# Nanobody substitutions at the interface with a ChrR-like cupin protein

The target is a ChrR-like cupin domain-containing protein from leotiomyceta.

Target sequence: MAPSTTAEDLVPEPVAAKETTLPERPGTALNTAELQELAFTDKYSAPDVYINEKTDTLWFPWIGPIELKPLRMENRTGTFVVGLRSKVAASLGRHRHRGTVTAITMSGEWGYKEYDWVARPGDWVCENPGVIHTLSVEDNTDIVFTISGTIEFLNDDDSLKFTLDIFSFAKMYYDYCKEKGIKPNDALWH

Starting nanobody, numbered sequentially along the chain: QVQLVESGGGLVQPGGSLRLSCAASGFTSPFFTINWVRQPPGKGLEWVSGISLLFDIETYADSVEGRFTIIRDNDKKMVYLQMTSLKTEDTAVYYCAKDGGSDDDYDDDELPFDSEGQGTQVTVSS

This is the structural model for those sequences.
């Protein structure tokens, strides 16, 4: 029997809607179209994320007294959320971000040597792409950064020394876990 | 195992310069930092400077920034601390140390570095 090709074979299969049993909502006035939209949202929405900072991640040494703690690695956006802490005052070399960075201060004091402000607990900072700065932290500083894209570390003449991104950061975490015999938490990826 | 051996200490006048050396061997991991820590007379350990061997990123204590430079020479497997504008307060035994890893307990009194060597004495006096 020779195989045959018909118009039906050439038409892409329509995406079959999954029959959804919507949550029961006594007393709701949602109509059928509204319920169908809710079911669609439930099917395609991503789950919420919860990371217990004490059990689902860990601090690992990065540079000098500075330690890092991964909280989230978003593969499609190249965004990573990371704790940064230092027991003693320290400075990090000149660098520049090619994406947006936000930070919330958990403890201690920090800033960039190029600016007059000092971030304190509860303070929120947004760094715009392209600005060259030098991180300075005081004793017992703890910060949560949300970093998108690439970090460029620079030589004194502003030429590129190297770059870090979500995969560089994740590899540091996995390598540390391997060295210490700790199982890394793959759920930090999304 | 990682082994770190310090040398290059000596007697120097205030305002002088000195270069300390750390011979480093036994590296088997890309996750490795080398740090200088010092112990002034009658005092505890104080962190001075650190460098990531993977990324060549340097950090400094505020008290030495602008005066000290940490330098890496991969070909010779050496890390140096170039000290300039030395002050009497810089008098200490200097140790080359690796990171100590993150223990379960983050103790406020404990620096996160392992210092194994005898250290090298730096004395700054007029």
């Amino acid at each position: 029997m020779a195989p045959s090709t018909t118009a039906e074979d050439l038409v892409p299969e329509p995406v079959a809607a999954k029959e959804t049993t919507l949550p029961e909502r006594p007393g709701t006035a949602l109509n059928t179209a509204e319920l169908q939209e809710l079911a669609f949202t439930d099917k395609y929405s991503a789950p919420d994320v919860y990371i217990n900072e004490k059990t689902d991640t860990l601090w690992f040494p990065w540079i000098g007294p500075i330690e890092l703690k991964p909280l989230r690695m978003e593969n499609r956006t190249g965004t990573f959320v990371v704790g940064l802490r230092s027991k003693v005052a320290a400075s990090l070399g000149r660098h520049r971000h090619r994406g947006t960075v936000t930070a919330i201060t958990m403890s201690g004091e920090w800033g960039y040597k190029e600016y007059d402000w000092v971030a304190r607990p509860g303070d929120w900072v947004c760094e715009n792409p392209g600005v060259i700065h030098t991180l300075s932290v005081e004793d017992n500083t703890d910060i949560v950064f949300t970093i998108s894209g690439t970090i460029e570390f620079l030589n004194d003449d502003d030429s590129l020394k190297f770059t870090l991104d979500i995969f560089s950061f994740a590899k540091m975490y996995y390598d540390y876990c391997k060295e210490k015999g700790i199982k890394p938490n793959d759920a930090l990826w999304h | 195992q990682v082994q770190l051996v310090e040398s290059g200490g000596g007697l120097v006048q205030p305002g002088g310069s000195l270069r300390l050396s750390c011979a480093a061997s036994g590296f088997t991991s890309p996750f490795f930092t080398i740090n200088w820590v010092r112990q002034p007379p009658g005092k505890g350990l104080e962190w001075v400077s650190g460098i990531s061997l993977l990324f060549d990123i340097e950090t400094y204590a505020d008290s030495v920034e602008g005066r000290f430079t940490i330098i890496r020479d991969n070909d010779k497997k050496m890390v140096y601390l170039q000290m300039t504008s030395l002050k009497t307060e810089d008098t200490a035994v200097y140790y080359c140390a690796k990171d100590g890893g993150s223990d379960d307990d983050y103790d406020d009194d404990e620096l996160p570095f392992d210092s194994e060597g005898q250290g090298t004495q730096v004395t700054v006096s007029s």

Every structure and binding outcome described here is a computational prediction, not a measurement.

## Binder loops facing the target's strands and helix

The first design changes binder Ser102 to Thr, Glu110 to Ile and Phe113 to Tyr. Ser102 hydrogen-bonds to target Trp59, Glu67 and Tyr176, the Glu110 backbone bonds to target Lys87, and Phe113 rests on target Gly64 and Pro65. With these substitutions, the binder is predicted to bind less tightly, so the starting sequence remains the current lead. Thr102 keeps only target Trp59, Ile110 retains the backbone bond, and Tyr113 trades its packing for a hydrogen bond to target Gly64. Lost packing at 113 may contribute, although no substitution is tested alone.

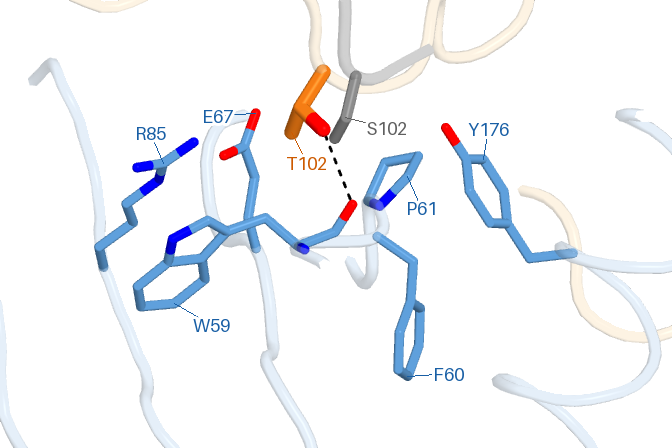
Binder Ser102 to Thr near target Trp59, Glu67 and Tyr176, with the old side chain gray, the new one orange and target residues blue. Only one of the repeated predictions is pictured each time, with dashes for its possible hydrogen bonds; the text counts only contacts that most of the models share.

The next design changes Phe31 to Tyr, Phe55 to Trp and Asp56 to Arg. Phe31 contacts target Phe60, Pro61 and Tyr176; Phe55 lies against target Phe162, Leu164 and Met172; and the Asp56 backbone bonds to target Lys161. Predicted affinity is essentially flat, and the lead stands. Tyr31 shifts to Lys171, Met172 and Asp175 on the target helix, while Trp55 keeps the nonpolar patch and adds target Ser168. Arg56 preserves the backbone bond, which needs no particular side chain.

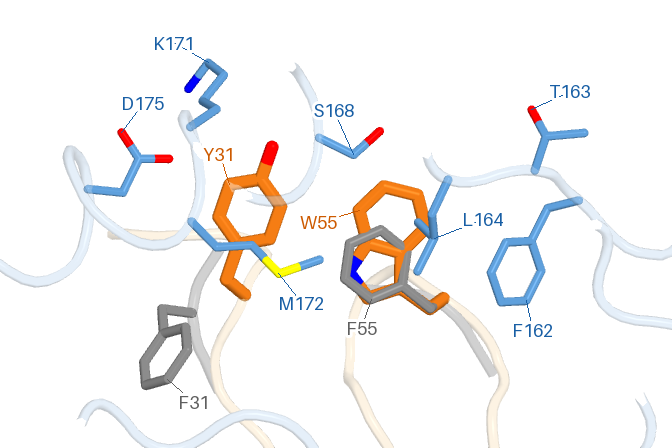
Binder Phe31 to Tyr and Phe55 to Trp, with target Phe162, Leu164, Met172 and Asp175.

Ser29 to Tyr, Asn35 to Ser and Gly101 to Gln replace residues that only graze the target, at Glu179, Gly64 and the Tyr176/Lys180 pair, respectively. This binder is computed to bind about as strongly as the current lead and is not retained. Tyr29 reaches target Asp175, while the other two remain marginal, apparently adding too little interface to matter.

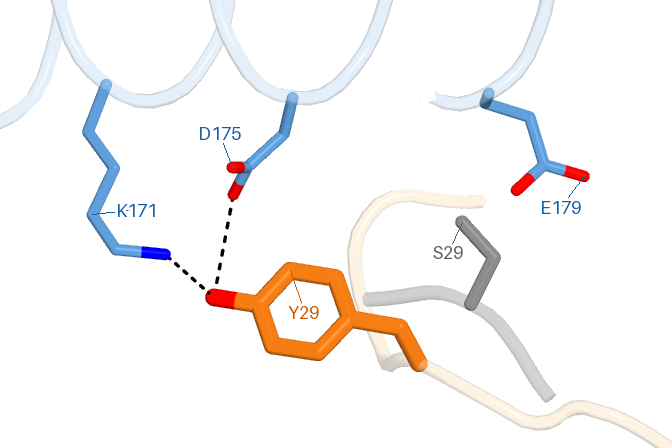
Binder Ser29 to Tyr beside target Lys171, Asp175 and Glu179.

Phe31 to Met and Thr59 to Tyr alter the ring lying on target Phe60, Pro61 and Tyr176 and the small residue lying on target Ile63. In this variant, the modelled interaction is greatly weakened. The binder cannot be placed reliably, so new contacts are unknown. Since position 31 has already accepted a change, crowding by the much larger Tyr59 is a plausible but unproven cause.

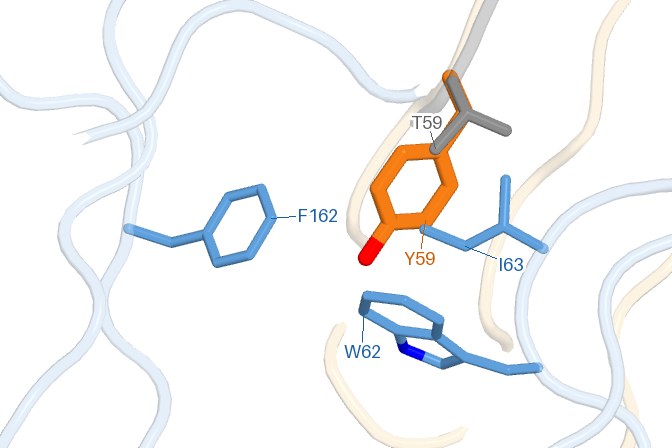
Binder Thr59 to Tyr near target Trp62, Ile63 and Phe162, with the earlier binder superposed on the new pose.

Another design combines Phe31 to Leu, Gly101 to Pro and Tyr106 to Val. Phe31 and Gly101 both lie by target Tyr176, while Tyr106 contacts target Arg85 and Lys87 and hydrogen-bonds to the latter's backbone. Relative to the current lead, the set is predicted to be roughly neutral and is left behind. None of the new residues holds a stable contact. Both rings therefore seem dispensable here, though the contacts do not explain why their loss costs so little.

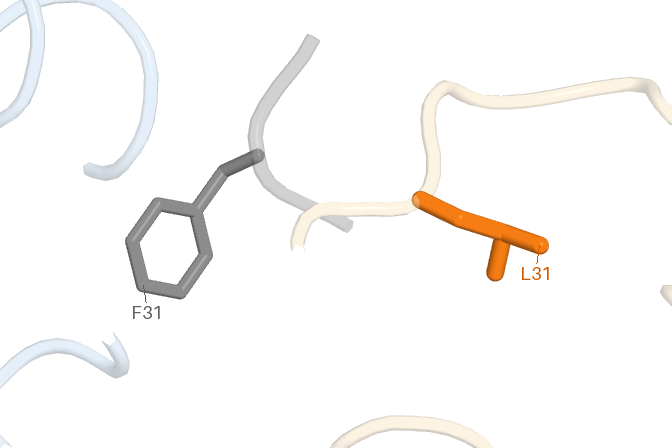
Binder Phe31 to Leu, with the earlier binder superposed on the new pose and no target residue near enough to draw.

Ser52 to Leu, Phe55 to Val and Ile57 to Asp all fall in the binder's second loop. Ser52 skims target Trp62 and Ile63, Phe55 covers target Phe162, Leu164 and Met172, and Ile57 sits among target Ile63, Phe153 and Phe162. The substitutions are expected to make binding far inferior to that of the current lead. No dependable arrangement of the complex emerges. Burying a carboxylate among nonpolar residues is a likely penalty, and shrinking residue 55 or enlarging residue 52 could add to it.

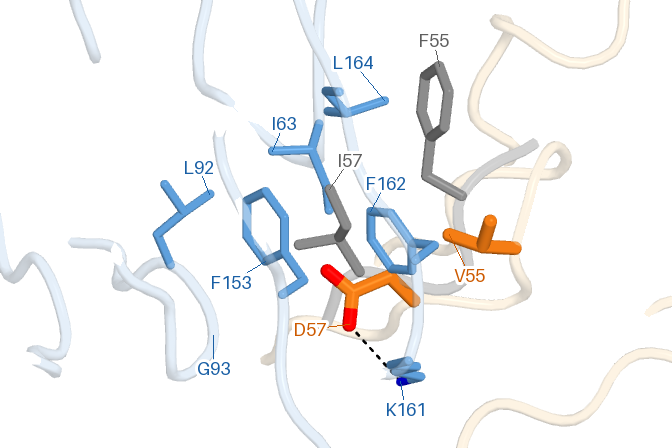
Binder Ile57 to Asp and Phe55 to Val, with target Ile63, Phe153, Phe162 and Leu164.

The following design changes Phe31 to Asn, Thr33 to Ser and Ser102 to Pro. Phe31 meets target Phe60, Pro61 and Tyr176, Thr33 brushes target residues 62 to 64, and Ser102 bonds to target Trp59, Glu67 and Tyr176. With these substitutions, the binder is predicted to bind more tightly, and it becomes the current lead. Asn31 hydrogen-bonds to target Asp175, Ser33 stays marginal, and Pro102 lies against target Tyr176 and Lys180. An amide may suit the acidic helix surface, and proline may stiffen the third loop, but their contributions cannot be separated.

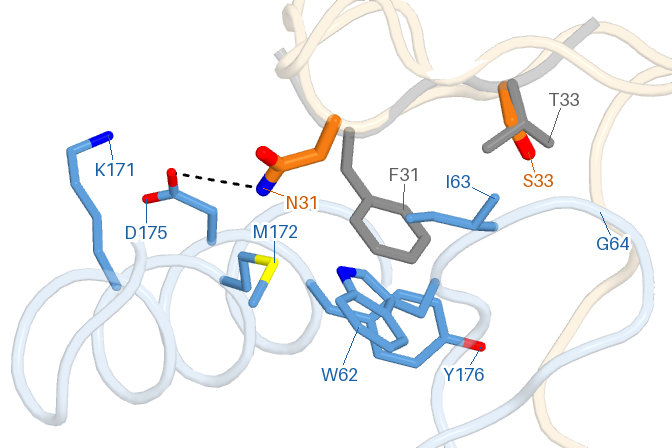
Binder Phe31 to Asn and Thr33 to Ser, with target Trp62, Gly64, Asp175 and Tyr176.

## The surface around target Trp62 and the Lys87 loop

On this lead, Phe55 to Met is joined by Tyr106 to Trp and Pro112 to His. Phe55 now touches target Phe162 and Met172, Tyr106 lies along target Arg85 and Lys87, and Pro112 just reaches target Glu67. Computed affinity stays about level, and the lead is unchanged. Met55 adds target Trp62, Ile63 and Leu164, Trp106 adds target Ser86, and His112 has no lasting partner. Binder Ile57 loses target Phe162, which may offset the broader packing.

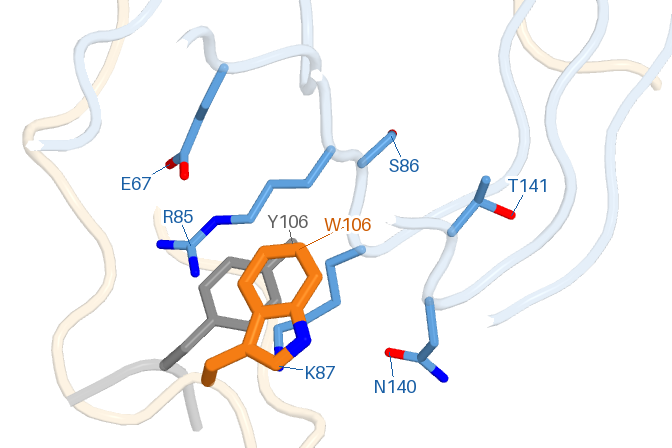
Binder Tyr106 to Trp beside target Arg85, Ser86 and Lys87.

Phe55 to Met is then paired with Leu54 to Tyr. Both original residues contact target Met172, and Phe55 also meets target Phe162. This binder is modelled to bind more strongly than the current lead and replaces it. Met55 spans target Trp62, Phe162, Leu164 and Met172, and binder Asp56 settles against target Lys161 and Phe162, while Tyr54 makes no persistent contact. Flexible methionine may fit this patch better than a rigid ring, but the preceding design suggests that any benefit depends on the accompanying substitutions.

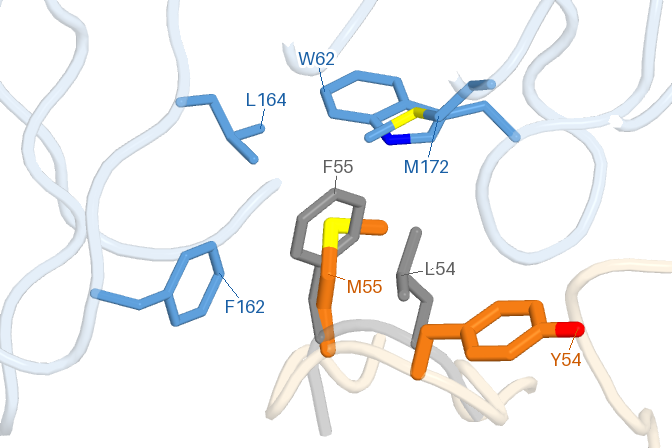
Binder Phe55 to Met and Leu54 to Tyr, with target Trp62, Phe162, Leu164 and Met172.

Ser33 to His and Ser52 to Leu enlarge two residues that lightly touch the target around Ile63. In this variant, the predicted interaction is weakened. His33 packs against target Pro61 and Trp62 and bonds to their backbone, while Leu52 makes only glancing contact. Binder residues 56, 57 and 59 lose contacts with target Phe162, Phe153 and Ser91, respectively, suggesting that the added bulk displaces the second loop.

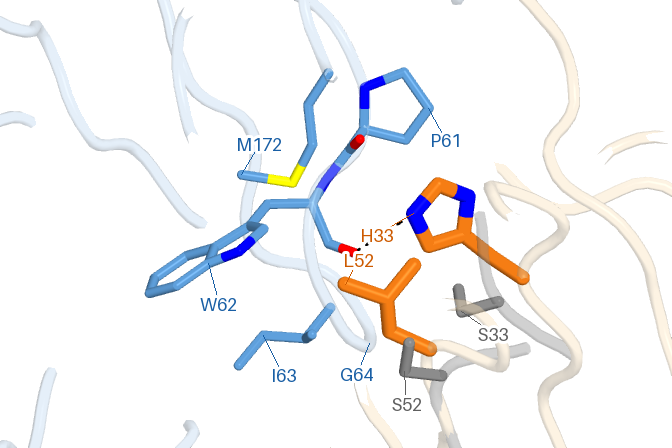
Binder Ser33 to His and Ser52 to Leu, with target Pro61, Trp62, Ile63 and Met172.

Thr28 to Leu and Asp99 to Asn replace a residue grazing target Glu179 and one resting on target Pro61. The pair is predicted to be about neutral for binding and is not carried forward. Leu28 has no regular contact, and Asn99 exchanges its packing for a hydrogen bond to the target Gly64 backbone, perhaps an even trade between similarly sized side chains.

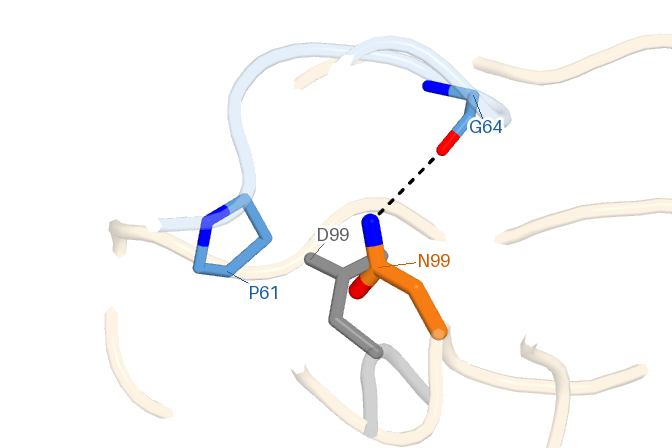
Binder Asp99 to Asn near target Pro61 and Gly64.

Next come Gly100 to Ala and Tyr106 to Phe. Gly100 has no consistent partner, whereas Tyr106 leans on target Arg85 and Lys87. The substitutions are expected to leave binding on par with the current lead, which is kept. Ala100 remains unengaged, and Phe106 covers target residues 85 to 87, suggesting that the tyrosine hydroxyl adds little here.

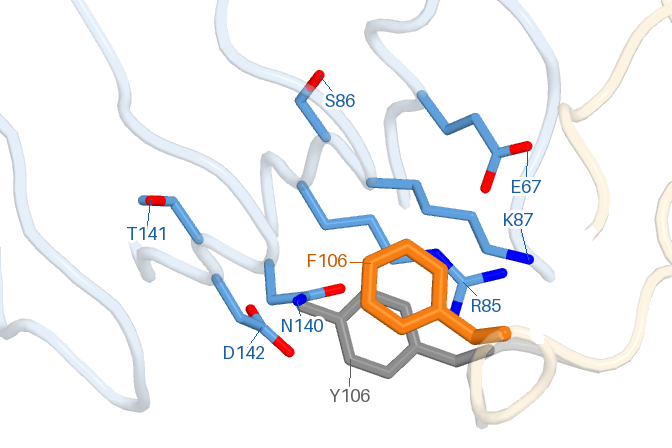
Binder Tyr106 to Phe beside target Arg85, Ser86 and Lys87.

Ser33 to Phe and Asp99 to Tyr introduce rings where the serine skims target residues 62 to 64 and the aspartate contacts target Pro61. With both, the binder is computed to bind less tightly. Phe33 meets target Trp62, and Tyr99 contacts target Pro61 and hydrogen-bonds to target Glu67. These gains do not explain the decline, but both designs that enlarge residue 33 fare worse, consistent with limited room there.

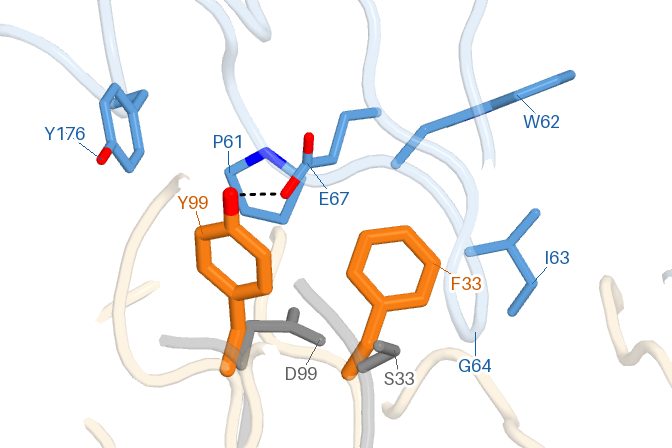
Binder Asp99 to Tyr and Ser33 to Phe, with target Pro61, Trp62 and Glu67.

## The target's lysines and the nonpolar patch at Phe162

Gly101 to Tyr and Phe113 to Leu alter a residue at the fringe of target Tyr176 and Lys180 and the ring covering target Gly64 and Pro65. Predicted affinity falls. Tyr101 packs against and hydrogen-bonds to target Lys180, but Leu113 scarcely reaches target Gly64, and binder residues 56 and 57 lose target Phe162. As in the first design, a decline accompanies lost packing at 113, so phenylalanine may best fit this target loop.

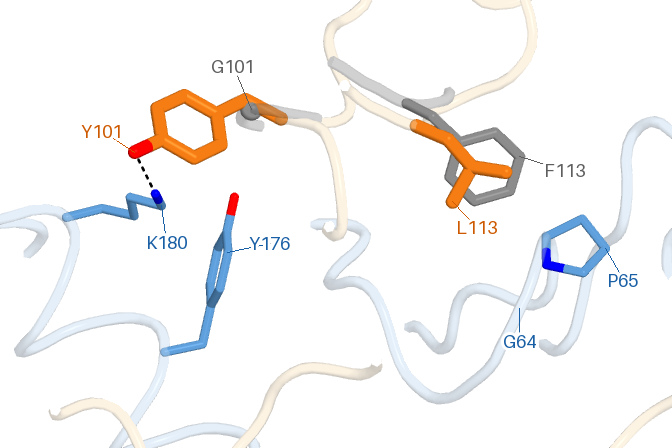
Binder Gly101 to Tyr and Phe113 to Leu, with target Gly64, Pro65, Tyr176 and Lys180.

Another design changes Asp56 to Leu, Ile57 to Arg and Pro102 to Gln. Asp56 engages target Lys161 and Phe162, Ile57 nestles among target Ile63, Phe153 and Phe162, and Pro102 meets target Tyr176 and Lys180. This binder is predicted to bind far more weakly than the current lead. Its placement is too uncertain to assign contacts. Charges of both signs at 57 now accompany large losses, suggesting a need for a nonpolar residue, although the other substitutions may contribute.

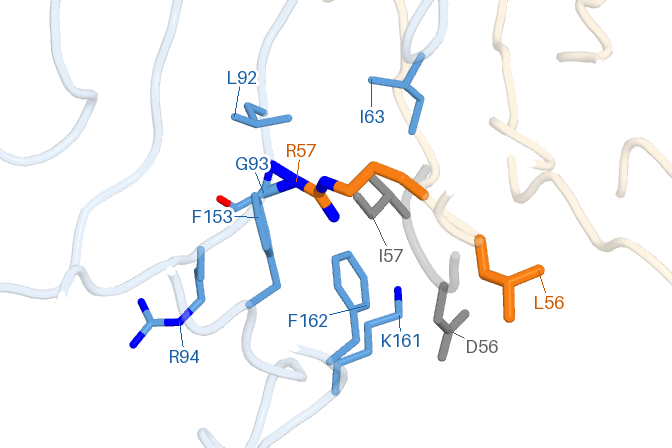
Binder Ile57 to Arg and Asp56 to Leu, with target Ile63, Phe153, Lys161 and Phe162.

Asp56 to Asn and Glu110 to Arg replace acidic residues whose backbones bond to target Lys161 and Lys87, respectively. In this variant, the modelled interaction is roughly preserved, and the lead stands. Both bonds survive, although Asn56 loses the aspartate's packing. Because the bonds use the binder's main chain, they probably depend little on side-chain charge.

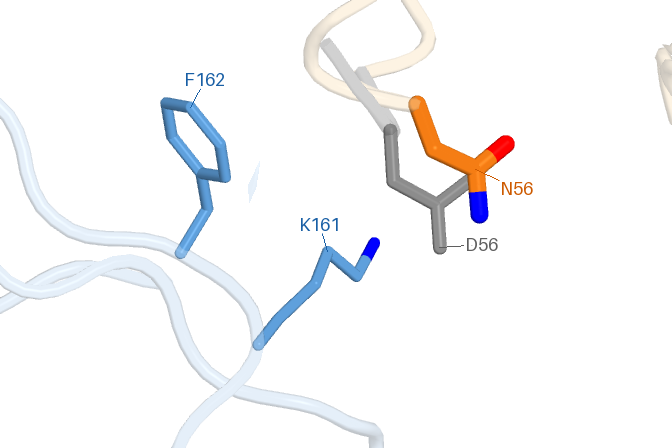
Binder Asp56 to Asn beside target Lys161 and Phe162.

Ile57 to Leu and Gly101 to Asp change the residue lying on target Ile63, Phe153 and Phe162 and the glycine bordering target Tyr176 and Lys180. The pair is predicted to benefit binding, and this design becomes the current lead. Leu57 keeps all three partners and adds target Trp62 and Leu92, while Asp101 forms a salt bridge with target Lys180. Fuller nonpolar packing, charge pairing or both could account for the gain.

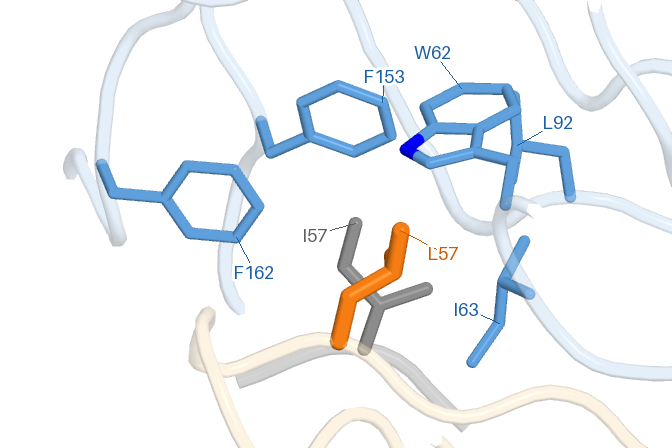
Binder Ile57 to Leu among target Trp62, Ile63, Leu92, Phe153 and Phe162.

Phe32 to Tyr is combined with Asp103 to Lys and Tyr106 to Lys. Phe32 touches target Glu179, the Asp103 backbone bonds to target Arg85, and Tyr106 packs and hydrogen-bonds along target residues 85 to 87. Expected binding is comparable to that of the current lead, which is retained. Tyr32 adds a hydrogen bond to target Glu179, Lys103 keeps the backbone bond, and Lys106 only brushes target Lys87. Position 106 again seems to matter less than its contacts imply.

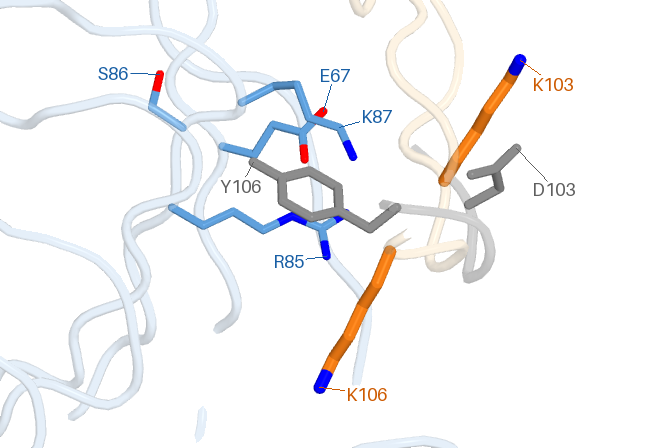
Binder Tyr106 to Lys and Asp103 to Lys, with target Glu67, Arg85, Ser86 and Lys87.

## The interface as a whole

The best design carries Phe31 to Asn, Thr33 to Ser, Leu54 to Tyr, Phe55 to Met, Ile57 to Leu, Gly101 to Asp and Ser102 to Pro. It is predicted to bind far better than the starting nanobody, and its interface is modelled with confidence.

Final sequence: QVQLVESGGGLVQPGGSLRLSCAASGFTSPNFSINWVRQPPGKGLEWVSGISLYMDLETYADSVEGRFTIIRDNDKKMVYLQMTSLKTEDTAVYYCAKDGDPDDDYDDDELPFDSEGQGTQVTVSS

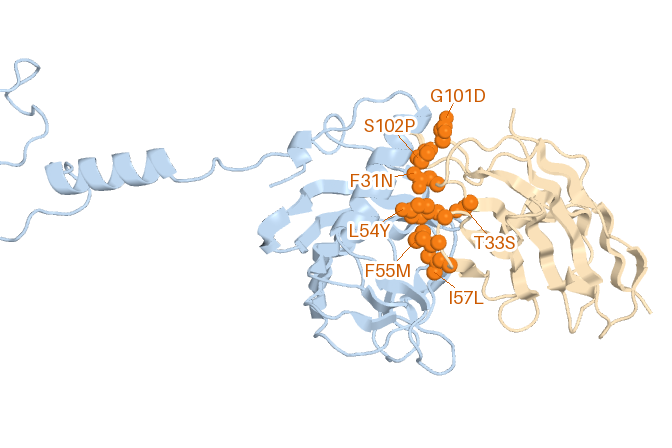
The final complex, with the target pale blue, the binder pale orange and side chains that differ from the start as orange spheres.

Because substitutions come in groups, preferences at single positions are inferences. The predictions favor a nonpolar core, with binder Met55 and Leu57 against target Trp62, Ile63, Leu92, Phe153, Phe162, Leu164 and Met172. Beside it, they favor keeping binder Phe113 on target Gly64 and Pro65, a surface shared with the unvaried binder Trp47. The favored designs also place Asn31 by target Asp175, Asp101 by target Lys180 and proline at 102, which in the final model rests on target residues 59 to 61 and Glu67.

Binder position 106 tolerates varied side chains, and the backbone bonds at 56, 103 and 110 survive charge reversal. The predictions argue against charge at 57, bulk at 33 and possibly at 52 and 59, and replacement of Phe113, even where a new side chain gains a hydrogen bond.